A leucine on one of the target's strands, with a pair of valines close by, gave this site a hydrophobic patch among otherwise largely polar and charged residues. The target was an Smr/MutS family protein from a Rhodothermales bacterium, possibly a single domain of it, and the binder was a nanobody. The structures and outcomes described here all came from computation, and none was checked by experiment.

Target sequence: MTRLSPDAPKSVTDDGRTVSIDVHGCSREEALRLIRQCVVLASARARDRVEVIHGIGGVIEQGLRSALSSGGLSGVTGSVTLSGRTVISLPLSGNPDRRRIGVSDLV

Starting nanobody, numbered sequentially rather than by an antibody scheme: QVQLQESGGGLVQAGGSLRLSCAASGSTVSNLRVGWYRQAPGKQRELVAVIEDGVTGYADSVKGRFTISRDNAKNTVYLQMDSLRPEDTAVYYCNANPPGPFGPDYWGQGTQVTVSS

A model of the two together, with the target as the first chain:
């Protein structure tokens, strides 16, 4: 596998309840596309939340906040931004899919 | 095994204040991501506030009105709710996420907050 391009997230980790995606360094539009895909897949695999690592005060954080407030991310039940990251909540499930989400699932 | 017990809910008039408590046993709250969720009748449970490593975050609907804090000596996380509105009426749940892969989520049983107009 070649080194990840600017179009891919720096990392994706999945602990069975939380999917963490690191998109800092991506363009605003690429980050939002990746985040949308991650939310769709996390929801399909019954994860409880997505954590987006985006850095402090940049265009990705602002774009994500705008998309969340406008209802642009389907299936989201809430969100909270901490310093440099946003926690996105999904409908709670007691029966998560054991298959882990990784970078290859998003590109 | 971590156990969480919420308290401090009740009936309050709009504009009033309440402080919710989430007392933990079985683990130290300072090492956990602790969040408050709420569930209004007919709605899904929504994330309201989070504290992790002393960093706090809030949903837009409660920013400037709610404050999450931690008292490590009492192993307790608080949600101070000021300027309450009828739309804040919900059951409030404490949630804790221990560090590590595949760690279980822990939930309290919830405490009712009712804000009358």
């Amino acid at each position: 596998m070649t080194r990840l391009s600017p179009d891919a997230p720096k990392s994706v980790t999945d602990d069975g309840r939380t999917v963490s995606i690191d998109v800092h360094g991506c363009s605003r539009e690429e980050a939002l596309r990746l985040i949308r895909q991650c939310v769709v897949l996390a929801s399909a695999r019954a994860r409880d939340r997505v954590e987006v690592i985006h850095g402090i005060g940049g265009v990705i954080e602002q774009g994500l906040r705008s998309a969340l407030s406008s209802g642009g991310l389907s299936g989201v039940t809430g969100s909270v931004t901490l310093s440099g990251r946003t926690v996105i909540s999904l409908p709670l499930s007691g029966n998560p899919d054991r298959r882990r989400i990784g970078v290859s699932d998003l590109v | 095994q971590v156990q969480l017990q919420e308290s401090g809910g009740g009936l309050v008039q709009a504009g009033g204040s309440l402080r919710l408590s989430c007392a933990a046993s079985g683990s130290t709250v300072s090492n956990l991501r602790v969040g408050w969720y709420r569930q209004a009748p007919g709605k899904q449970r929504e994330l309201v506030a989070v504290i992790e490593d002393g960093v706090t975050g809030y949903a837009d609907s409660v920013k400037g009105r709610f404050t999450i804090s931690r008292d490590n000596a009492k192993n307790t996380v608080y949600l101070q709710m000021d300027s309450l509105r009828p739309e804040d009426t919900a059951v409030y749940y404490c949630n804790a996420n221990p560090p590590g892969p595949f760690g279980p989520d822990y939930w309290g049983q919830g405490t009712q907050v009712t804000v009358s107009s």

That leucine was the target's L82, and the valines were V80 and V87. The binder's L47, V50 and V55 covered this patch, while its Q44, R45 and W107 lay against the target's T77, P91 and L92. Salt bridges ran from binder R33 to target E51, binder E52 to target R85, and binder D105 to target R49. Each design was made from, and compared with, the best sequence so far, here called the parent sequence.

After G57L, the binder was predicted to bind far more loosely. The CDR2 glycine had only grazed the target's V80, T81 and L82, and with leucine the binder could not be placed reliably. A hydrophobic side chain might seem to suit that patch, but glycine may have left room, or allowed a backbone shape, that leucine could not. The swap was dropped.

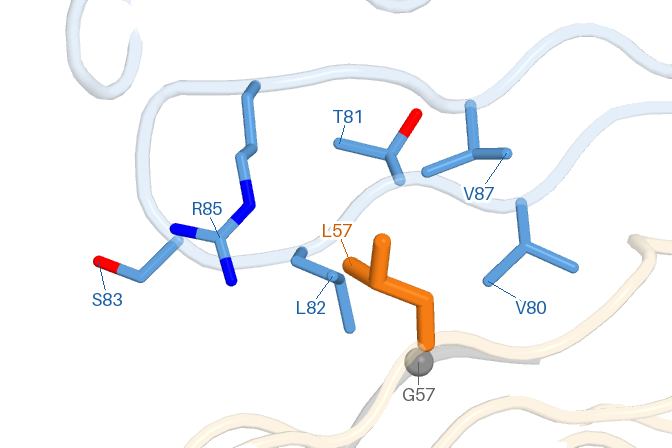
G57L laid onto the earlier pose near target V80, T81 and L82, with the old side chain gray, the new one orange and target residues blue. Each close-up shows one of several predicted models, with close polar atoms joined by dashes; the discussion ignores those that don't recur across predictions.

With R33Y and P101S in place, the binder appeared in the model to fall far short of the parent sequence. R33 in CDR1 had paired with the target's E51, near the like charge of R85, and P101 in CDR3 had brushed target D15. Tyrosine removed a charge and serine loosened a loop, but without a dependable pose neither could be singled out. Both were discarded.

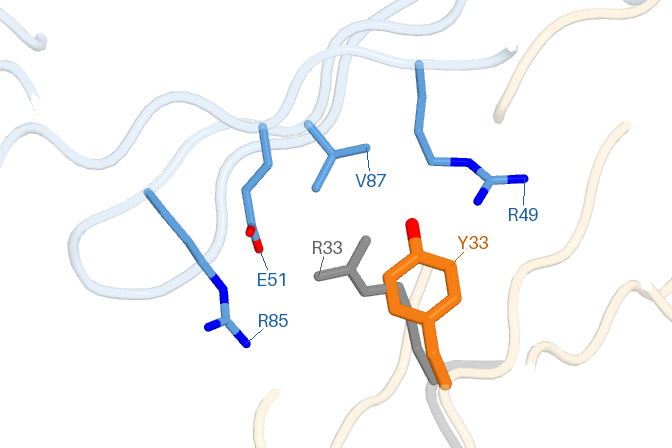
R33Y with target R49, E51, R85 and V87.

Where T56V and Y58N were made, computed affinity was roughly preserved. These CDR2 residues had lightly touched the target strand from S79 to L82. Afterward V56 skimmed only L82 and N58 only V80, while binder Y37 gained a hydrogen bond to target R49. Such marginal contacts probably left little to lose, and the parent sequence stayed.

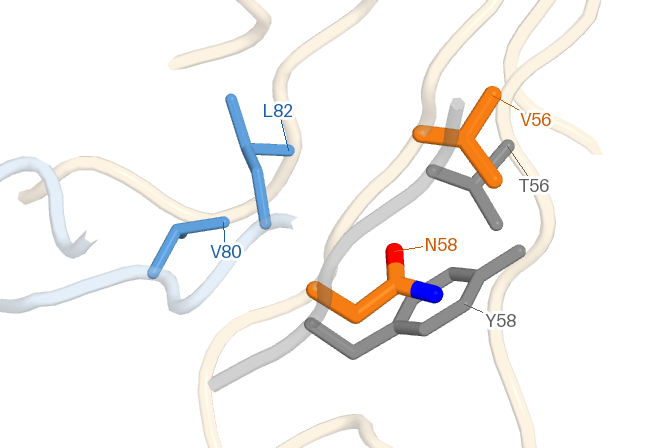
T56V and Y58N with target V80 and L82.

The G57V variant was expected to bind much less tightly than the parent sequence and was set aside. Glycine's light contact with target V80, T81 and L82 gave way to an uncertain pose. Valine is smaller than leucine but branches next to the backbone, which may be just as awkward so near the target strand.

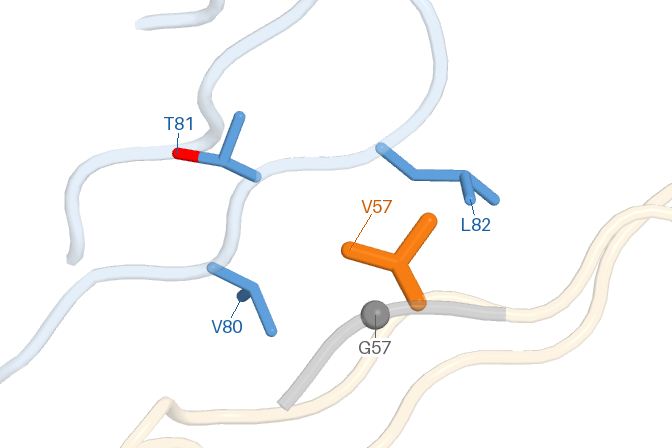
G57V with target V80, T81 and L82.

After Y58K and N95E, predicted binding was weaker, and neither swap was kept. Y58 had skirted the target's S79, V80 and T81, and N95 in CDR3 had just reached target R49. A glutamate near an arginine looks attractive, but no trustworthy pose emerged to show a salt bridge or to reveal which new charge was unwelcome.

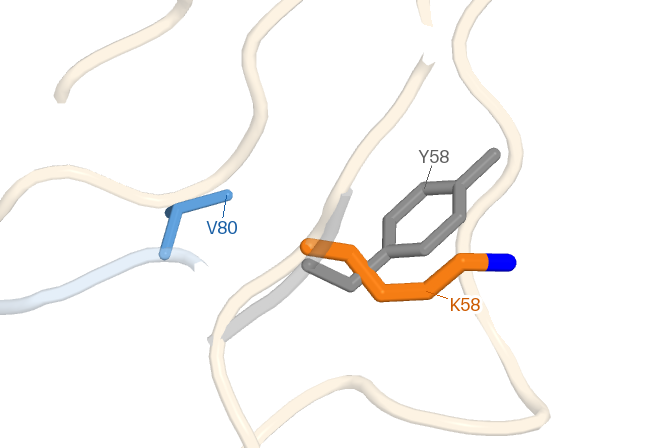
Y58K with target V80.

With G57K in place, the modelled binder badly underperformed the parent sequence, which was retained. Where glycine had sat beside target V80, T81 and L82, lysine left the binding geometry unresolved. A flexible, charged side chain did no better than the hydrophobic ones, suggesting a problem of fit.

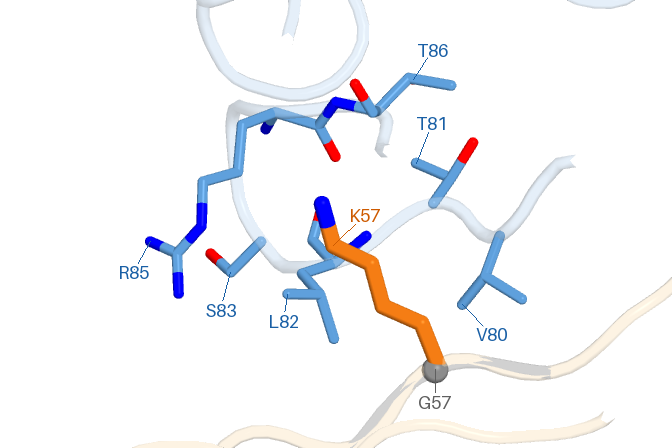
G57K laid onto the earlier pose near target V80, T81, L82 and R85.

Where V55D was made, predicted affinity climbed. The CDR2 valine had rested against the target's L82 and S83. Aspartate kept that contact and added a hydrogen bond to the backbone of S83. Where a strand gives way to a loop, backbone groups are often free to meet a short polar side chain, which may have helped in this setting. This design became the parent sequence.

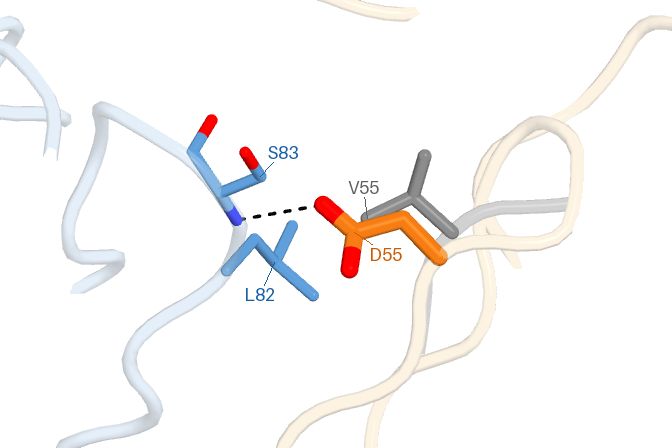
V55D with target L82 and S83.

The G57Y variant was predicted to bind far less tightly than its new parent sequence and went no further. Once more, glycine's slight contact with target V80, T81 and L82 was replaced by no credible pose. The aromatic ring was presumably too bulky for this spot.

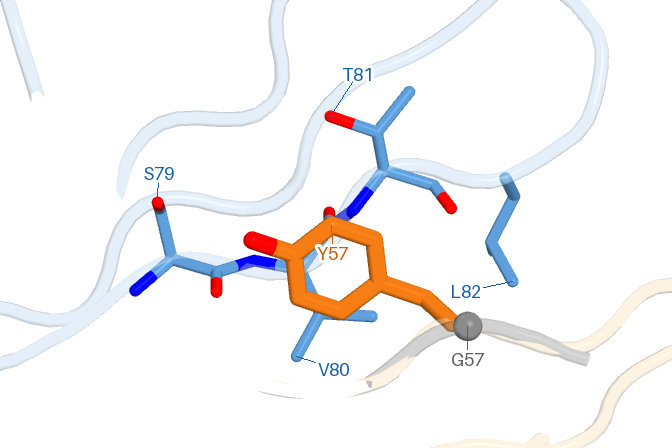
G57Y laid onto the earlier pose near target S79, V80, T81 and L82.

After Y58F and D105E, the binder was expected to bind tighter. Losing the hydroxyl at 58 changed little, as the ring still glanced off the target's S79 and V80, and now T81. In CDR3, D105 had leaned on target R17 and formed a salt bridge with R49. The longer glutamate formed salt bridges with both arginines, although target D48 remained close. That extra reach was a plausible source of the gain, but the swaps were not tried separately. Both were carried forward.

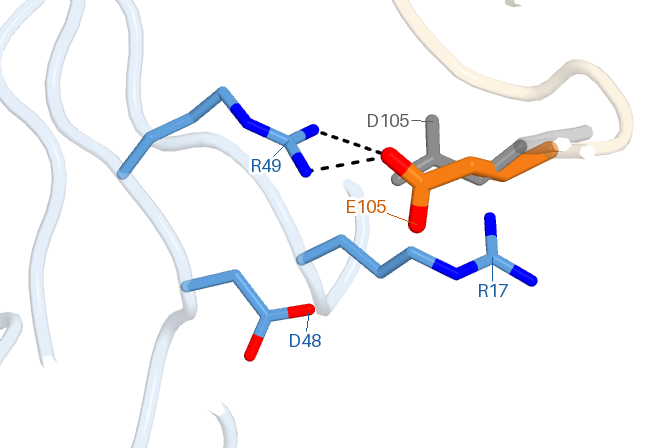
D105E with target R17, D48 and R49.

With F102I in place, the binder appeared far weaker than the parent sequence in the prediction. In the parent, this CDR3 phenylalanine lay against the target's D14 and D15, with a hydrogen bond from its backbone to D15. Isoleucine kept only the packing with D15. A flat ring may have suited this surface, or the loop's shape, better than a branched chain, so F102 stayed.

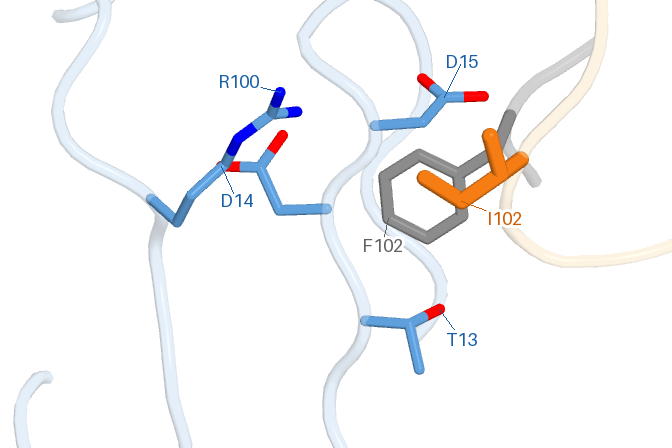
F102I with target T13, D14, D15 and R100.

Where A59D was made, computed affinity rose. The CDR2 alanine had hardly reached the target's S79 and V80, whereas aspartate hydrogen-bonded to the backbone of S79. The binder's framework also gained contacts, E46 with target T77 and L47 with target S89. The benefit could have come from the new bond or from this broader settling. The swap joined the parent sequence.

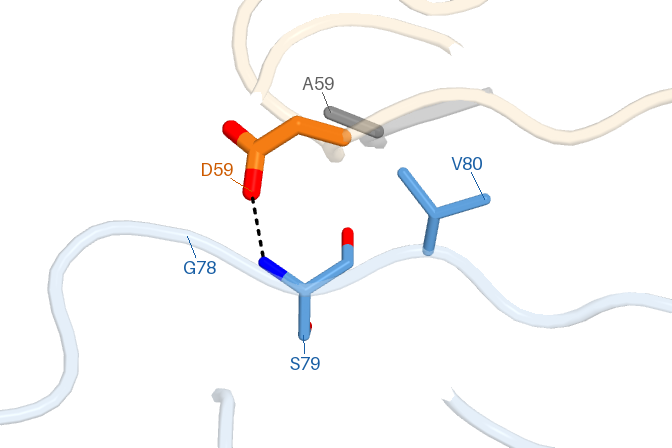
A59D with target G78, S79 and V80.

The R33H variant was expected to bind about as well as the parent sequence and was not adopted. Histidine gave up the salt bridge to target E51 and found no lasting partner. Elsewhere binder E52 met target L82 and D55 hydrogen-bonded to S83, while binder L47 and F102 left target S89 and D14, respectively. The bridge seemed dispensable here, so its loss alone was a doubtful explanation for the earlier result with R33Y and P101S.

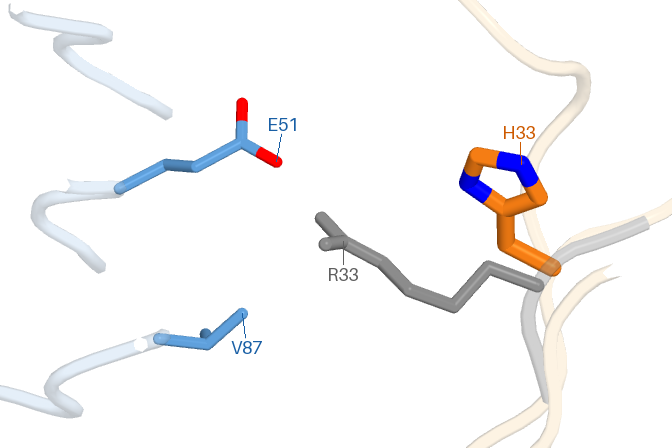
R33H with target E51 and V87.

After D55V, a return to the original residue, the binder was predicted to bind much as before. Valine still lay against target L82 and S83 but lost the hydrogen bond to the S83 backbone. The backbones of binder R45 and G100 gained bonds to target T77 and E51, respectively, and may have compensated. Aspartate's advantage apparently depended on the surrounding sequence, but D55 remained in the parent.

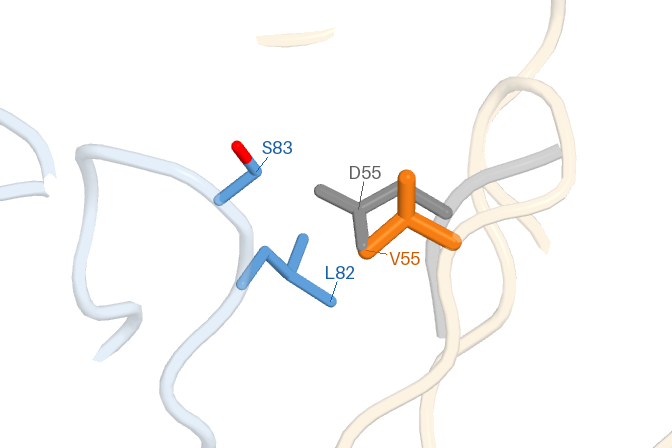
D55V with target L82 and S83.

With G103I in place, the modelled binder roughly matched the parent sequence, which was left unchanged. The CDR3 glycine's backbone had hydrogen-bonded to target R17, which isoleucine merely brushed. The loop's contacts shifted: N97 bonded to target R49, and F102 traded its earlier contacts with target D14 and D15 for packing against G16 and a backbone-to-backbone bond with D15. The loop seemed to have more than one workable arrangement.

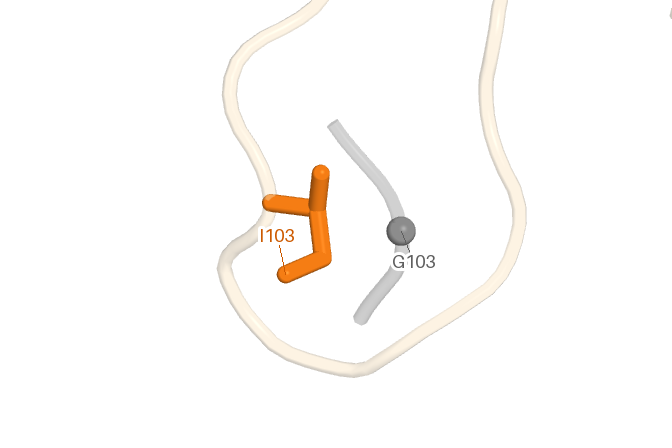
G103I, with the old binder laid onto the new pose and no target residue close enough to draw.

Where D59G was made, predicted affinity held about level. Glycine lost the hydrogen bond to the backbone of target S79 and only skimmed S79 and V80. The backbones of binder R45 and L47 picked up bonds to target T77 and S89, respectively. Aspartate's bond was therefore probably helpful but replaceable, and the parent sequence kept D59.

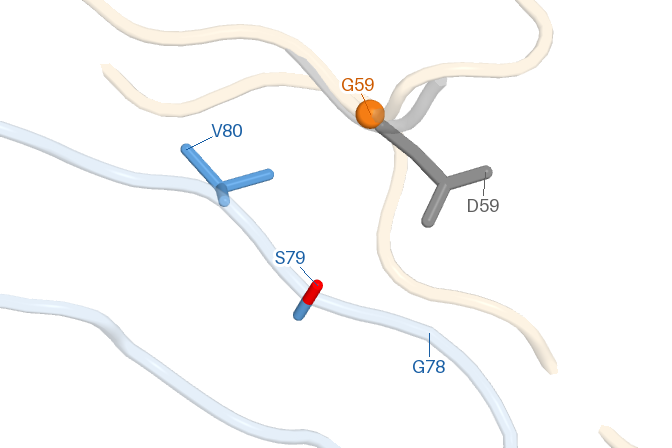
D59G with target G78, S79 and V80.

The variant with G57D and D59L was expected to bind less tightly than the parent sequence. This time a side chain at 57 was accommodated, with aspartate nestling against target V80 and T81 and hydrogen-bonding to the T81 backbone. However, L59 lost the bond to target S79 and only grazed G78, and binder L47 came away from target V87. Either swap could have caused the decline, and both were dropped.

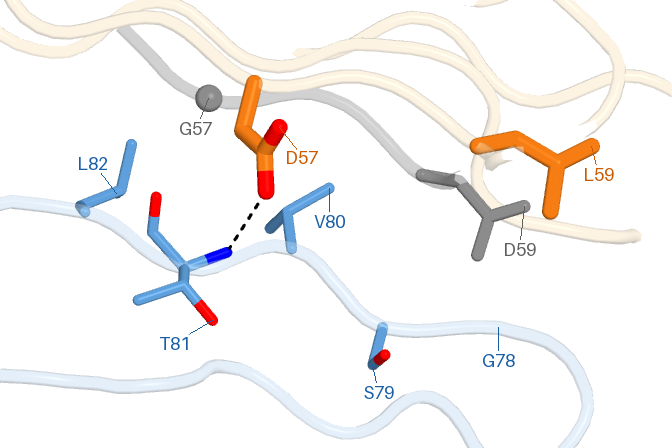
G57D and D59L with the target stretch from G78 to L82.

After P104E, predicted binding was essentially unchanged. This CDR3 position only brushed target R17, whether it held proline or glutamate, and no salt bridge appeared. An opposite charge nearby probably offers little unless it points toward its partner. The parent sequence stood.

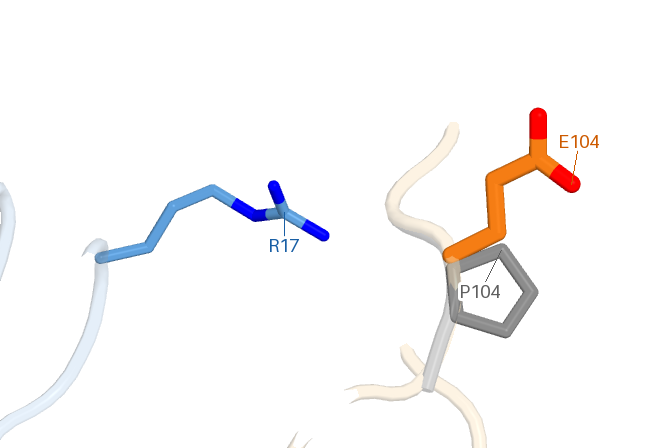
P104E with target R17.

With V50I in place, the binder was predicted to outbind the parent sequence. The CDR2 valine had covered target V80 and L82, and isoleucine, one carbon larger, also reached V87. Binder L47 gained contact with target G78 and S79 and a backbone-to-backbone hydrogen bond with T77, although binder Y37 lost a bond to target R49 and F102 left D14. Filling the hydrophobic patch more completely was the likeliest explanation, and the swap was kept.

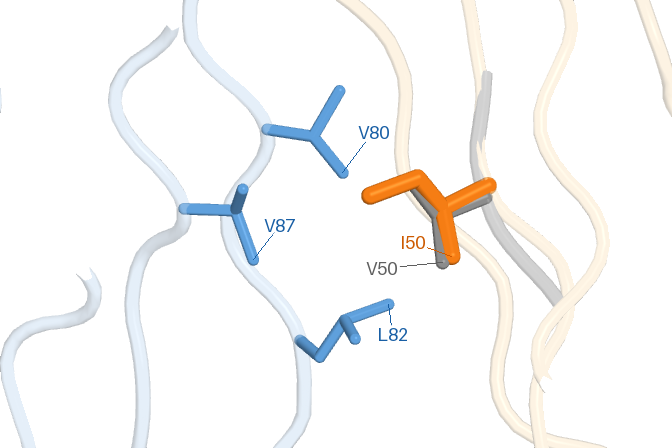
V50I with target V80, L82 and V87.

That design was the best overall, carrying V50I, V55D, Y58F, A59D and D105E. It was predicted to bind far better than the starting nanobody, with a confidently modelled interface.

Final sequence: QVQLQESGGGLVQAGGSLRLSCAASGSTVSNLRVGWYRQAPGKQRELVAIIEDGDTGFDDSVKGRFTISRDNAKNTVYLQMDSLRPEDTAVYYCNANPPGPFGPEYWGQGTQVTVSS

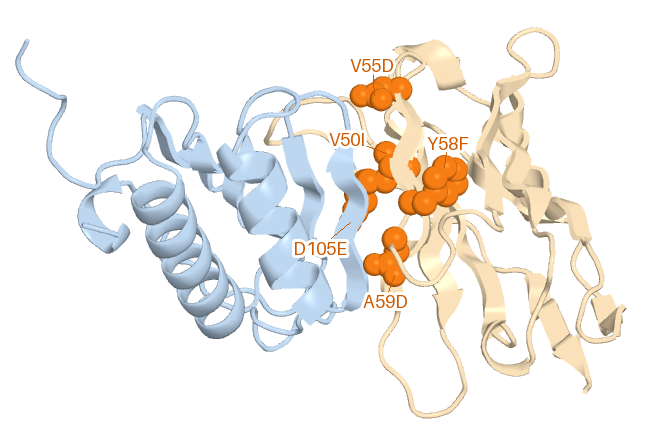
The final complex, with the target pale blue, the binder pale orange and the side chains that differ from the start shown as orange spheres.

Against this target, the predictions favored hydrophobic cover for V80, L82 and V87, supplied by binder L47 and I50, with framework Q44, R45 and W107 lying along the target's T77, P91 and L92. They favored aspartates at binder 55 and 59, bonding to the backbone of target S83 and S79, although each could later be replaced at little computed cost. In CDR3 they favored phenylalanine at 102 beside target D15, and glutamate at 105 between target R17 and R49, a gain seen only together with Y58F. Binder positions 33, 103 and 104 tolerated the single swaps tried, without benefit. The changes to avoid were isoleucine at 102, the pairs R33Y with P101S and Y58K with N95E, and above all the loss of glycine at 57, where every design with a side chain was predicted to bind more weakly.